# Fitting a nanobody to L-fucose mutarotase

A loop tryptophan, the first of an adjacent pair, marks this site on L-fucose mutarotase from Chloroflexota. Around it lie exposed backbone, hydrophobic side chains and a helix bearing lysines.

Target: MRTYGLVINLNDDPKVISEYKKFHKSVWPKVKSDIIDSGITQMKIFIFEATLFMYLEASEDFDFSLLANASKETKEWNKLMSILQVPVSSVKPGEWWHQLEKVYDLKW

Starting nanobody: EVQLVESGGGLVQTGDSLRLSCAASGSNVNDYVMAWFRQAPGKQRELVARVDDDGNTYYADFAKVRFTISRDTAKQTVYLQMSSLRPEDTAVYYCAVIVWFLGYWGQGTQVTVSS

Here is the predicted structure of the unmutated complex.
Amino acid sequence: MRTYGLVINLNDDPKVISEYKKFHKSVWPKVKSDIIDSGITQMKIFIFEATLFMYLEASEDFDFSLLANASKETKEWNKLMSILQVPVSSVKPGEWWHQLEKVYDLKW
Amino acid sequence: EVQLVESGGGLVQTGDSLRLSCAASGSNVNDYVMAWFRQAPGKQRELVARVDDDGNTYYADFAKVRFTISRDTAKQTVYLQMSSLRPEDTAVYYCAVIVWFLGYWGQGTQVTVSS
Repeated sequence: MRTYGLVINLNDDPKVISEYKKFHKSVWPKVKSDIIDSGITQMKIFIFEATLFMYLEASEDFDFSLLANASKETKEWNKLMSILQVPVSSVKPGEWWHQLEKVYDLKW
Repeated sequence: EVQLVESGGGLVQTGDSLRLSCAASGSNVNDYVMAWFRQAPGKQRELVARVDDDGNTYYADFAKVRFTISRDTAKQTVYLQMSSLRPEDTAVYYCAVIVWFLGYWGQGTQVTVSS
């Protein structure tokens, strides 16, 4: 099992933050199934002010490149999300969400 | 894999125009959102403009009047036409293709606007 922490910002606008939360109260079923089919087994998104933190669990054969083959519905979902999101200033080549360094795992 | 190459930056004076280009290589690039971002020293990277696969555009407030994004799908190229440039537009301009959690970024092109 692989675990990941990722960070991105929302536009710092109460309307954007509210809209993002509203979208995630009822995530489109095909978006959920595409996430599961890619090998992601757990996804939790947390917010502090305008900053989003995502925790992922994924299978050992998971690779982020697998997400590039998303369905039309998921591509549309991601287009809507990209309007609301702003990458962090330290984003690296290949990133939209920035991957965080894992500094502790209880299972170590 | 998507590769992006920006061009067209340089040193210009206040009131000048520049056209930035971003040539993309890779399959299915036309299916994704393409965007221009900019980053000034010590500041967060910020959206300038984006164009989606349907040709719909969005602009940051500072860009709405002075900048135009366009897309040539045959060349897999996106352009940013910048007019009435100001010293505060000085930044590295980055082209991006947004693919869910992934983003493909070019190396950036420097735009410097002198008074």

That tryptophan is target W96. Numbering runs sequentially along each chain, without an antibody scheme. Every structure and outcome here comes from computation, not measurement. Each trial mutates the current lead, initially the starting nanobody, and is compared with it.

## Trial 1: R50M, I98V, L102R, G103S

In the binder's CDR2, R50 rests against target I83. In CDR3, I98 touches target S82 and W96, L102 touches F64, and G103 makes backbone hydrogen bonds with G94 and E95.

The calculation strongly disfavors the variant and finds no reliable pose. A charge beside F64 or a side chain at the glycine could be responsible.

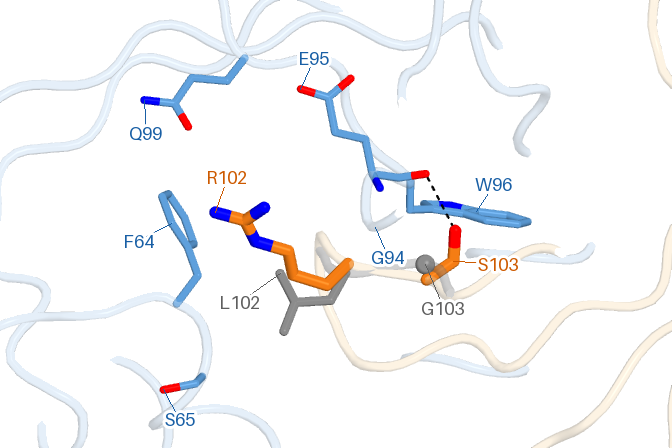
Binder G103S and L102R near target F64, G94 and E95, with old side chains gray, new ones orange and target residues blue. Throughout, dashed lines are the polar contacts of just the one model drawn; the text goes by what most predictions agree on, which may be fewer bonds.

## Trial 2: Y32W, R50I, W100Y, G103T

Binder Y32, in CDR1, hydrogen-bonds to the target's A68 backbone. W100, in CDR3, lies against target D34, I35, L67, A70, T74 and N78, hydrogen-bonding to the last. R50 and G103 meet I83 and the G94–E95 backbone, respectively.

This set is disfavored. Its placement is too uncertain to say which mutation matters.

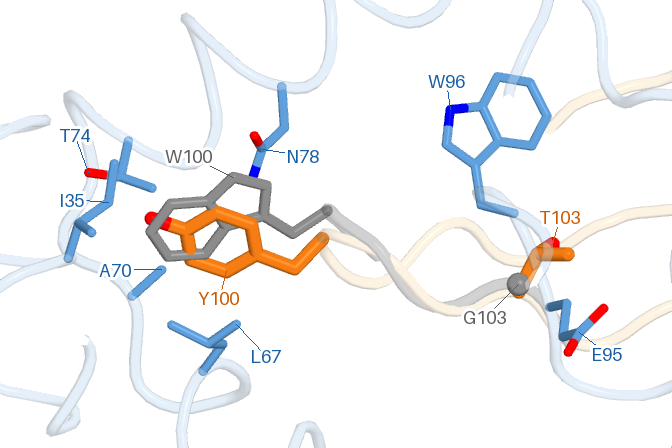
Binder W100Y and G103T with target L67, N78, E95 and W96.

## Trial 3: Y32S, R50E, W100F, F101D

Alongside changes at the same A68, I83 and N78 contacts, binder F101 becomes aspartate. The CDR3 phenylalanine sits among target M43, M54, F64, L67 and W97, while its backbone bonds to W96 and W97.

The result is strongly disfavored, without a trustworthy pose. Burying a carboxylate in that hydrophobic pocket is a plausible culprit, though not an isolated one.

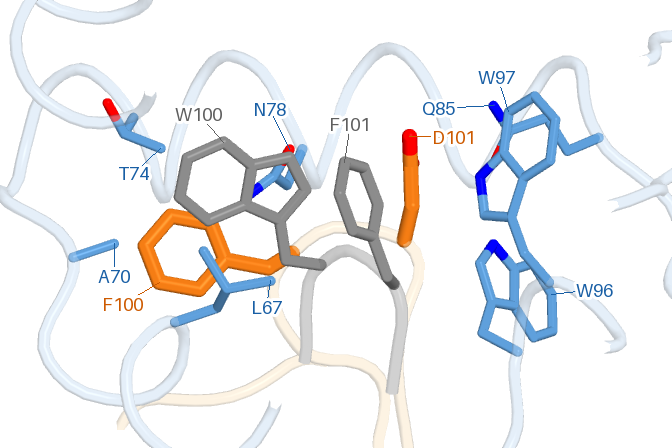
Binder F101D and W100F, overlaid on the earlier design's pose, near target L67, N78, W96 and W97.

## Trial 4: D52Y, L102R

Binder D52, in CDR2, forms a salt bridge with target K79, and L102 leans on F64.

The calculation comes down heavily against this pair and cannot place it confidently. Tyrosine removes a complementary charge and arginine puts a charge by a hydrophobic patch, so either could hurt.

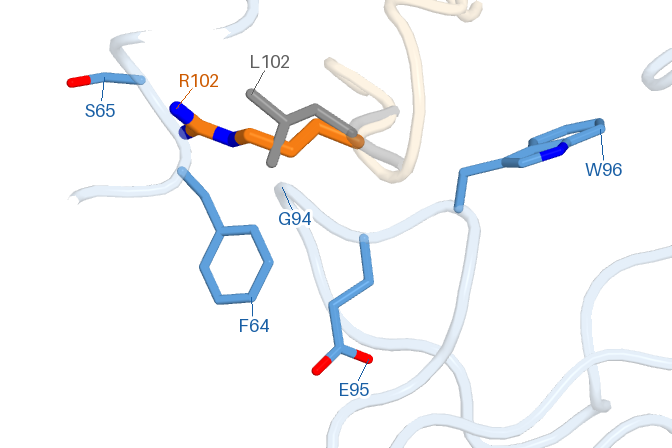
Binder L102R beside target F64, S65 and G94.

## Trial 5: I98Q, G103T

Binder I98 contacts target S82 and W96, while G103 pairs with the G94–E95 backbone.

These mutations are strongly disfavored, and no dependable complex emerges. Glutamine may suit the tryptophan surface poorly, or branched threonine may disturb the backbone pairing.

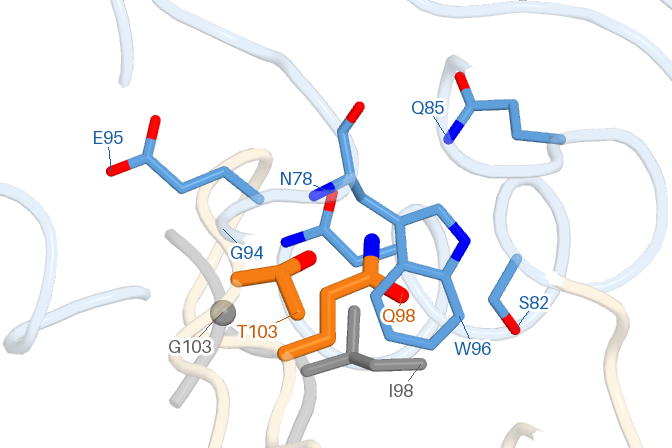
Binder G103T and I98Q with target S82, G94, E95 and W96.

## Trial 6: I98A, W100G

Both CDR3 side chains shrink: binder I98, against target S82 and W96, and W100, with its broad contact from D34 to N78.

The calculation favors the change, making this the current lead. A98 still touches W96, while G100 only grazes N78 and W96. Binder Y32 loses its hydrogen bond and D54 its salt bridge to K79. Lost contacts cannot explain an improvement, but less bulk or more flexibility might help CDR3 settle.

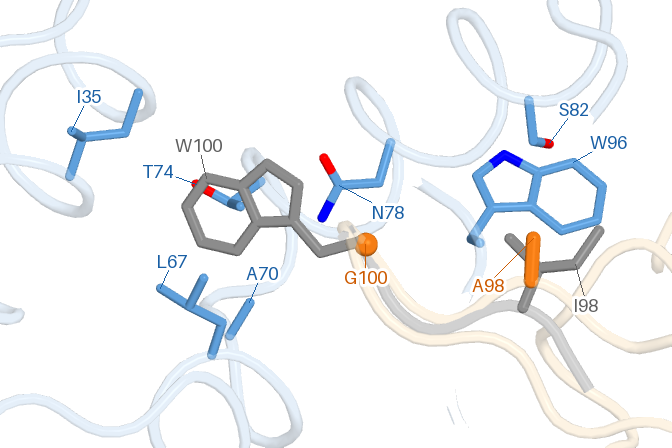
Binder W100G and I98A near target L67, N78, S82 and W96.

## Trial 7: L102V, G103Q

In the new lead, binder L102 still meets target F64, and G103 still bonds to G94 and E95.

This variant is heavily disfavored, with its docking unresolved. Valine may fall short of F64, and glutamine may not fit where glycine does.

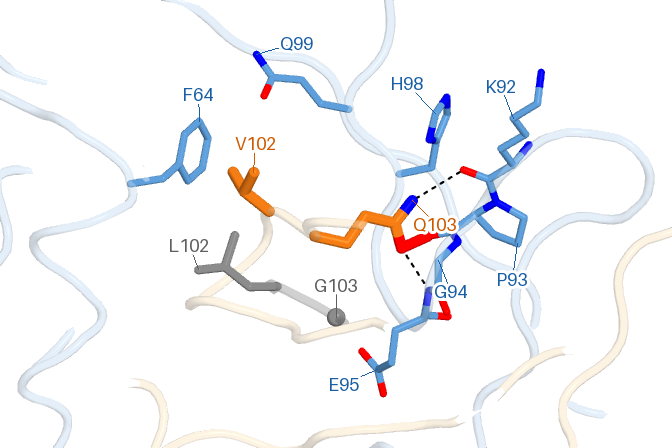
Binder G103Q and L102V near target F64, G94 and E95.

## Trial 8: D52G, G103Y

Binder D52 now only brushes target K79, whereas G103 retains its backbone pairing.

The pair is strongly disfavored by the calculation and has no convincing pose. Since D52 makes so little contact, tyrosine crowding the target loop is the likelier cause, although glycine could also loosen CDR2.

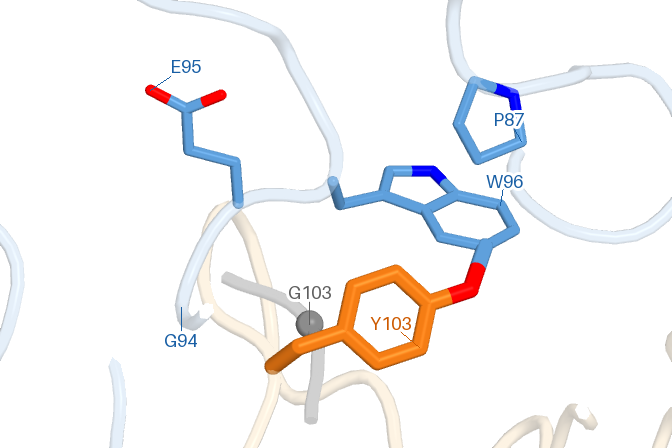
Binder G103Y beside target P87, G94, E95 and W96.

## Trial 9: R50I, L102Y

Binder R50 touches target I83 and, in this lead, hydrogen-bonds to its backbone. L102 contacts F64.

The calculation disfavors the combination. I50 keeps the I83 contact without the hydrogen bond, Y102 reaches S65 and G94 as well as F64, and binder Y58 now meets I83. The extra packing may not repay the lost bond, or the ring may fit awkwardly.

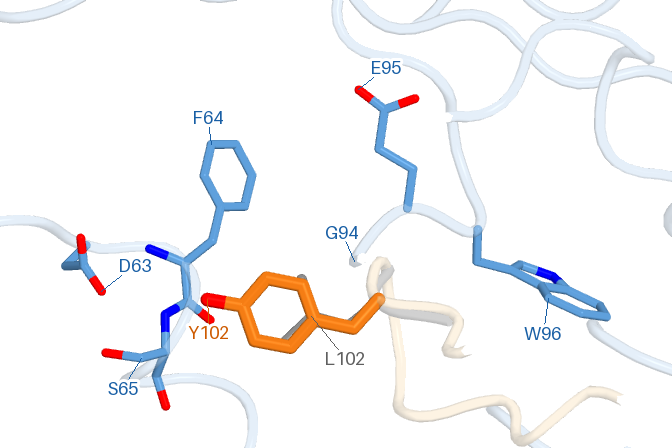
Binder L102Y with target F64, S65 and G94.

## Trial 10: Y32K, D54E, A98I, F101L

Binder Y32 skims target A68 and K75, and D54 skims K79. A98 touches W96, and F101 occupies the hydrophobic pocket.

Together these are disfavored. K32 finds no steady partner, and E54 bridges to K79 but approaches the like-charged target E76. I98 regains S82, while L101 gives up M43 and keeps the other pocket contacts. Repulsion or restored bulk at 98 might contribute, but the effects are inseparable.

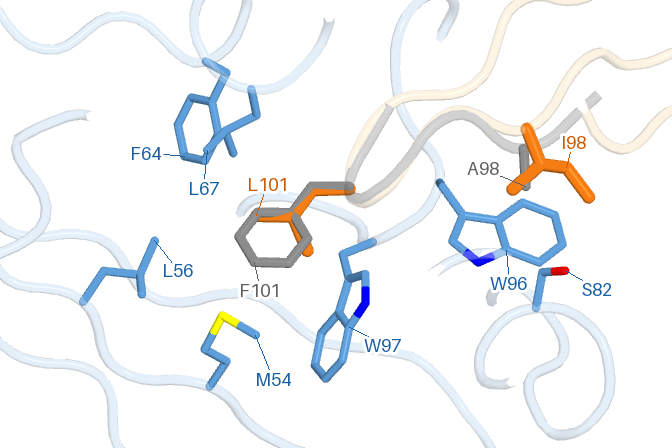
Binder F101L and A98I among target M54, F64, L67, S82, W96 and W97.

## Trial 11: R50P, G100K, L102F, G103E

Binder R50 bonds to the target's I83 backbone, G100 barely reaches N78 and W96, L102 touches F64, and G103 pairs with G94 and E95.

The set is strongly disfavored, leaving no credible pose. Proline could distort the strand leading into CDR2, and both glycines acquire long, charged side chains.

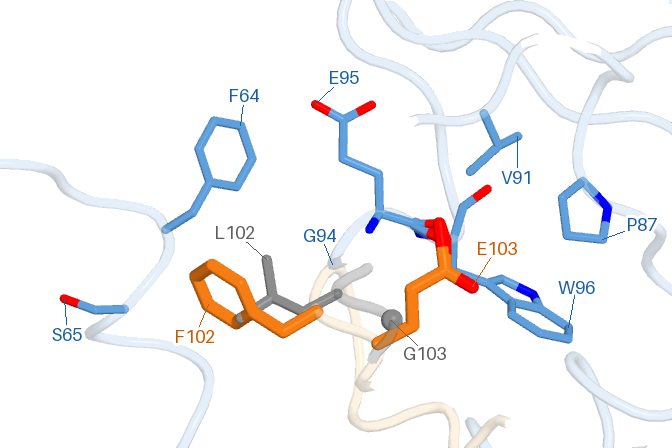
Binder G103E and L102F near target F64, G94, E95 and W96.

## Trial 12: F101Y, G103D

Binder F101 fills the pocket lined by target M43, M54, F64, L67 and W97. G103 lies along G94 and E95.

Here the calculation is strongly unfavorable, and the binding mode is uncertain. A hydroxyl might lack a partner in the pocket, while aspartate could crowd the loop or repel E95.

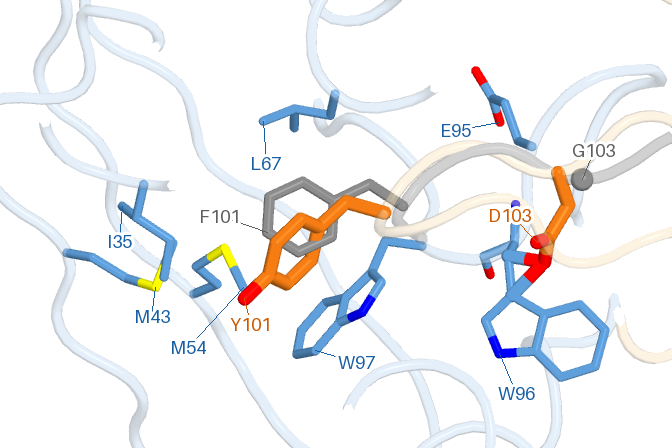
Binder F101Y and G103D with target M43, M54, E95 and W97.

## Trial 13: N28D, D31F, T57A, Y58W

None of these binder residues has a steady target contact: N28 and D31 in CDR1, or T57 and Y58 in CDR2.

The calculation strongly favors the variant, which becomes the current lead. F31 lies against target K75, E76 and K79, and W58 against I83, while D28 and A57 make no steady contact. Binder R50 gains hydrogen bonds to target N11 and the S82 backbone, and framework R45 gains a backbone hydrogen bond to S89.

The aromatics probably help by covering the helix, since even charged residues offer methylene groups for packing. Neither is tested alone.

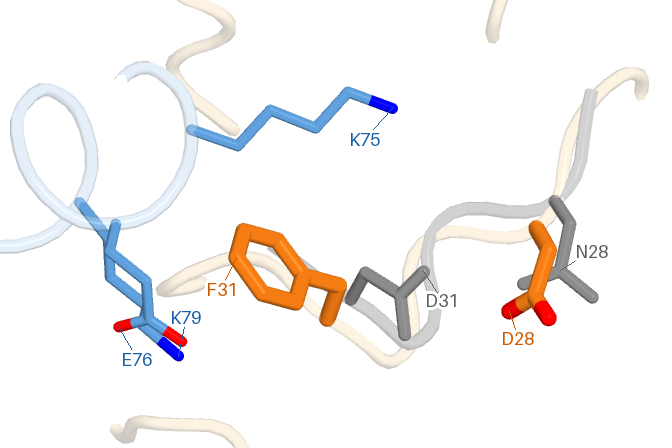
Binder D31F and N28D, shown with target K75, E76 and K79.

## Trial 14: R50K, F101L

Binder R50 now touches target I83 and hydrogen-bonds to N11 and the backbones of S82, I83 and Q85. F101 remains in its pocket.

This pair is favored and is carried forward as the current lead. K50 keeps the backbone bonds but loses N11 and the I83 packing. L101 keeps its backbone bonds and every pocket partner except M43. Binder L47 gains target V86, while V33 loses K79, and Q44 and R45 lose their bonds to S89.

Lysine's ammonium group plausibly suits the carbonyls at the helix end, though the contacts do not clearly explain the gain. F101L also appears in disfavored trial 10, so its own effect remains unknown.

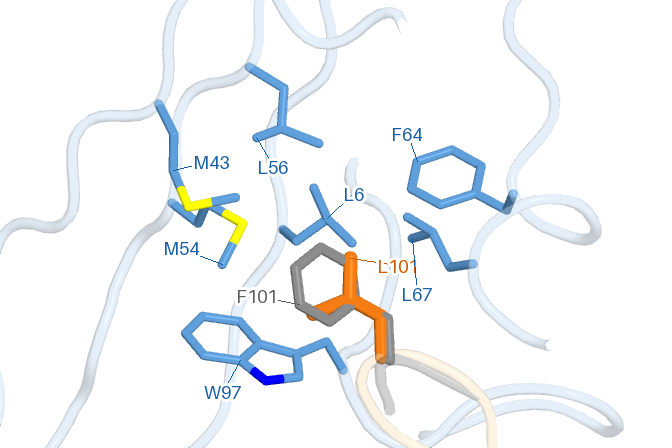
Binder F101L among target M43, M54, F64, L67 and W97.

## Trial 15: F31D, W58D

Binder F31 covers target K75, E76 and K79, and W58 covers I83.

Replacing both is strongly disfavored. D31 only brushes K75 and K79, and D58 scarcely reaches N11. Binder Y32 picks up K75, but K50 loses its S82 bond. This suggests that at least one ring matters, and that nearby lysines do not make aspartate an adequate substitute.

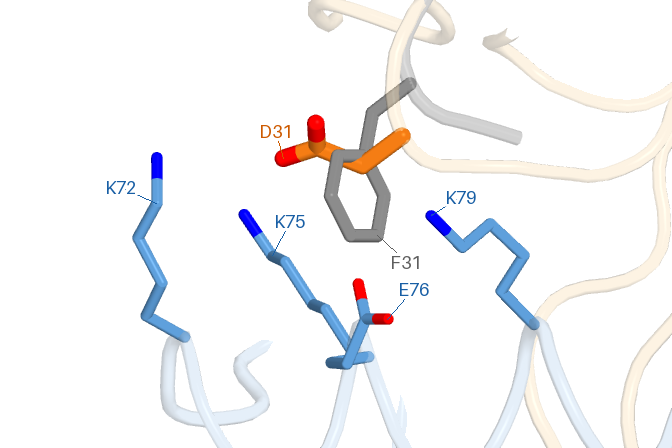
Binder F31D near target K72, K75, E76 and K79.

## Trial 16: A98L, L102F

Binder A98 rests on target W96, and L102 on F64.

The calculation strongly disfavors enlarging both. L98 still touches W96 and F102 adds S65, but binder G103 loses its backbone bond to E95, and L47 loses V86. The added bulk may push CDR3 away from its backbone pairing.

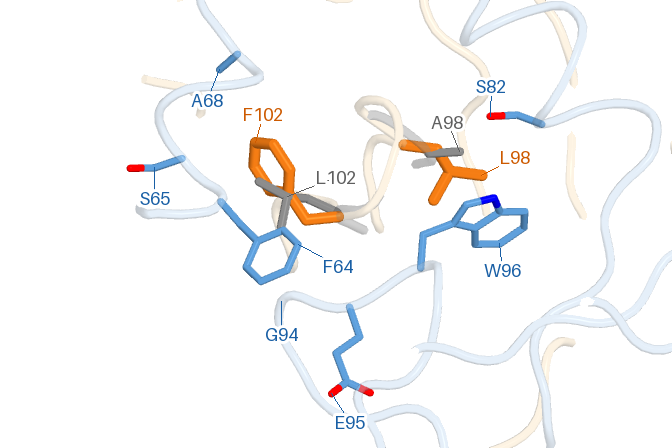
Binder L102F and A98L with target F64, S65, E95 and W96.

## What the target wants

The best design comes from trial 14 and is strongly favored over the start, with a confidently predicted interface. It carries N28D, D31F, R50K, T57A, Y58W, I98A, W100G and F101L.

Final nanobody: EVQLVESGGGLVQTGDSLRLSCAASGSDVNFYVMAWFRQAPGKQRELVAKVDDDGNAWYADFAKVRFTISRDTAKQTVYLQMSSLRPEDTAVYYCAVAVGLLGYWGQGTQVTVSS

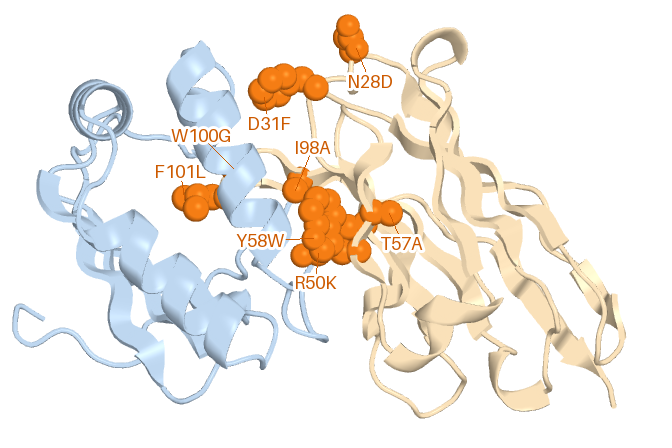
The final complex, with the target pale blue, the binder pale orange and side chains that differ from the start as orange spheres.

The predictions favor a compact CDR3 that pairs with the target's G94–W97 backbone through binder 101 and 103. They prefer alanine at 98 together with glycine at 100, leucine or phenylalanine at 101 in the M54/F64/L67/W97 pocket, leucine at 102 against F64, and glycine at 103.

Along the target helix, they favor aromatics at binder 31 and 58, covering K75/E76/K79 and I83, and lysine or arginine at 50 to bond with the S82, I83 and Q85 backbones. Binder D53 retains a salt bridge to K79, and framework F37, L47 and W105 contact the target loop around V86, P87 and V91, although these positions go untested.

The predictions argue against polar groups at 101, extra bulk at 98 and 102, aspartates in place of the aromatics, and especially any side chain at 103. Every variant replacing that glycine lacks a reliable pose, but since mutations always come in groups, these position-by-position preferences remain inferences.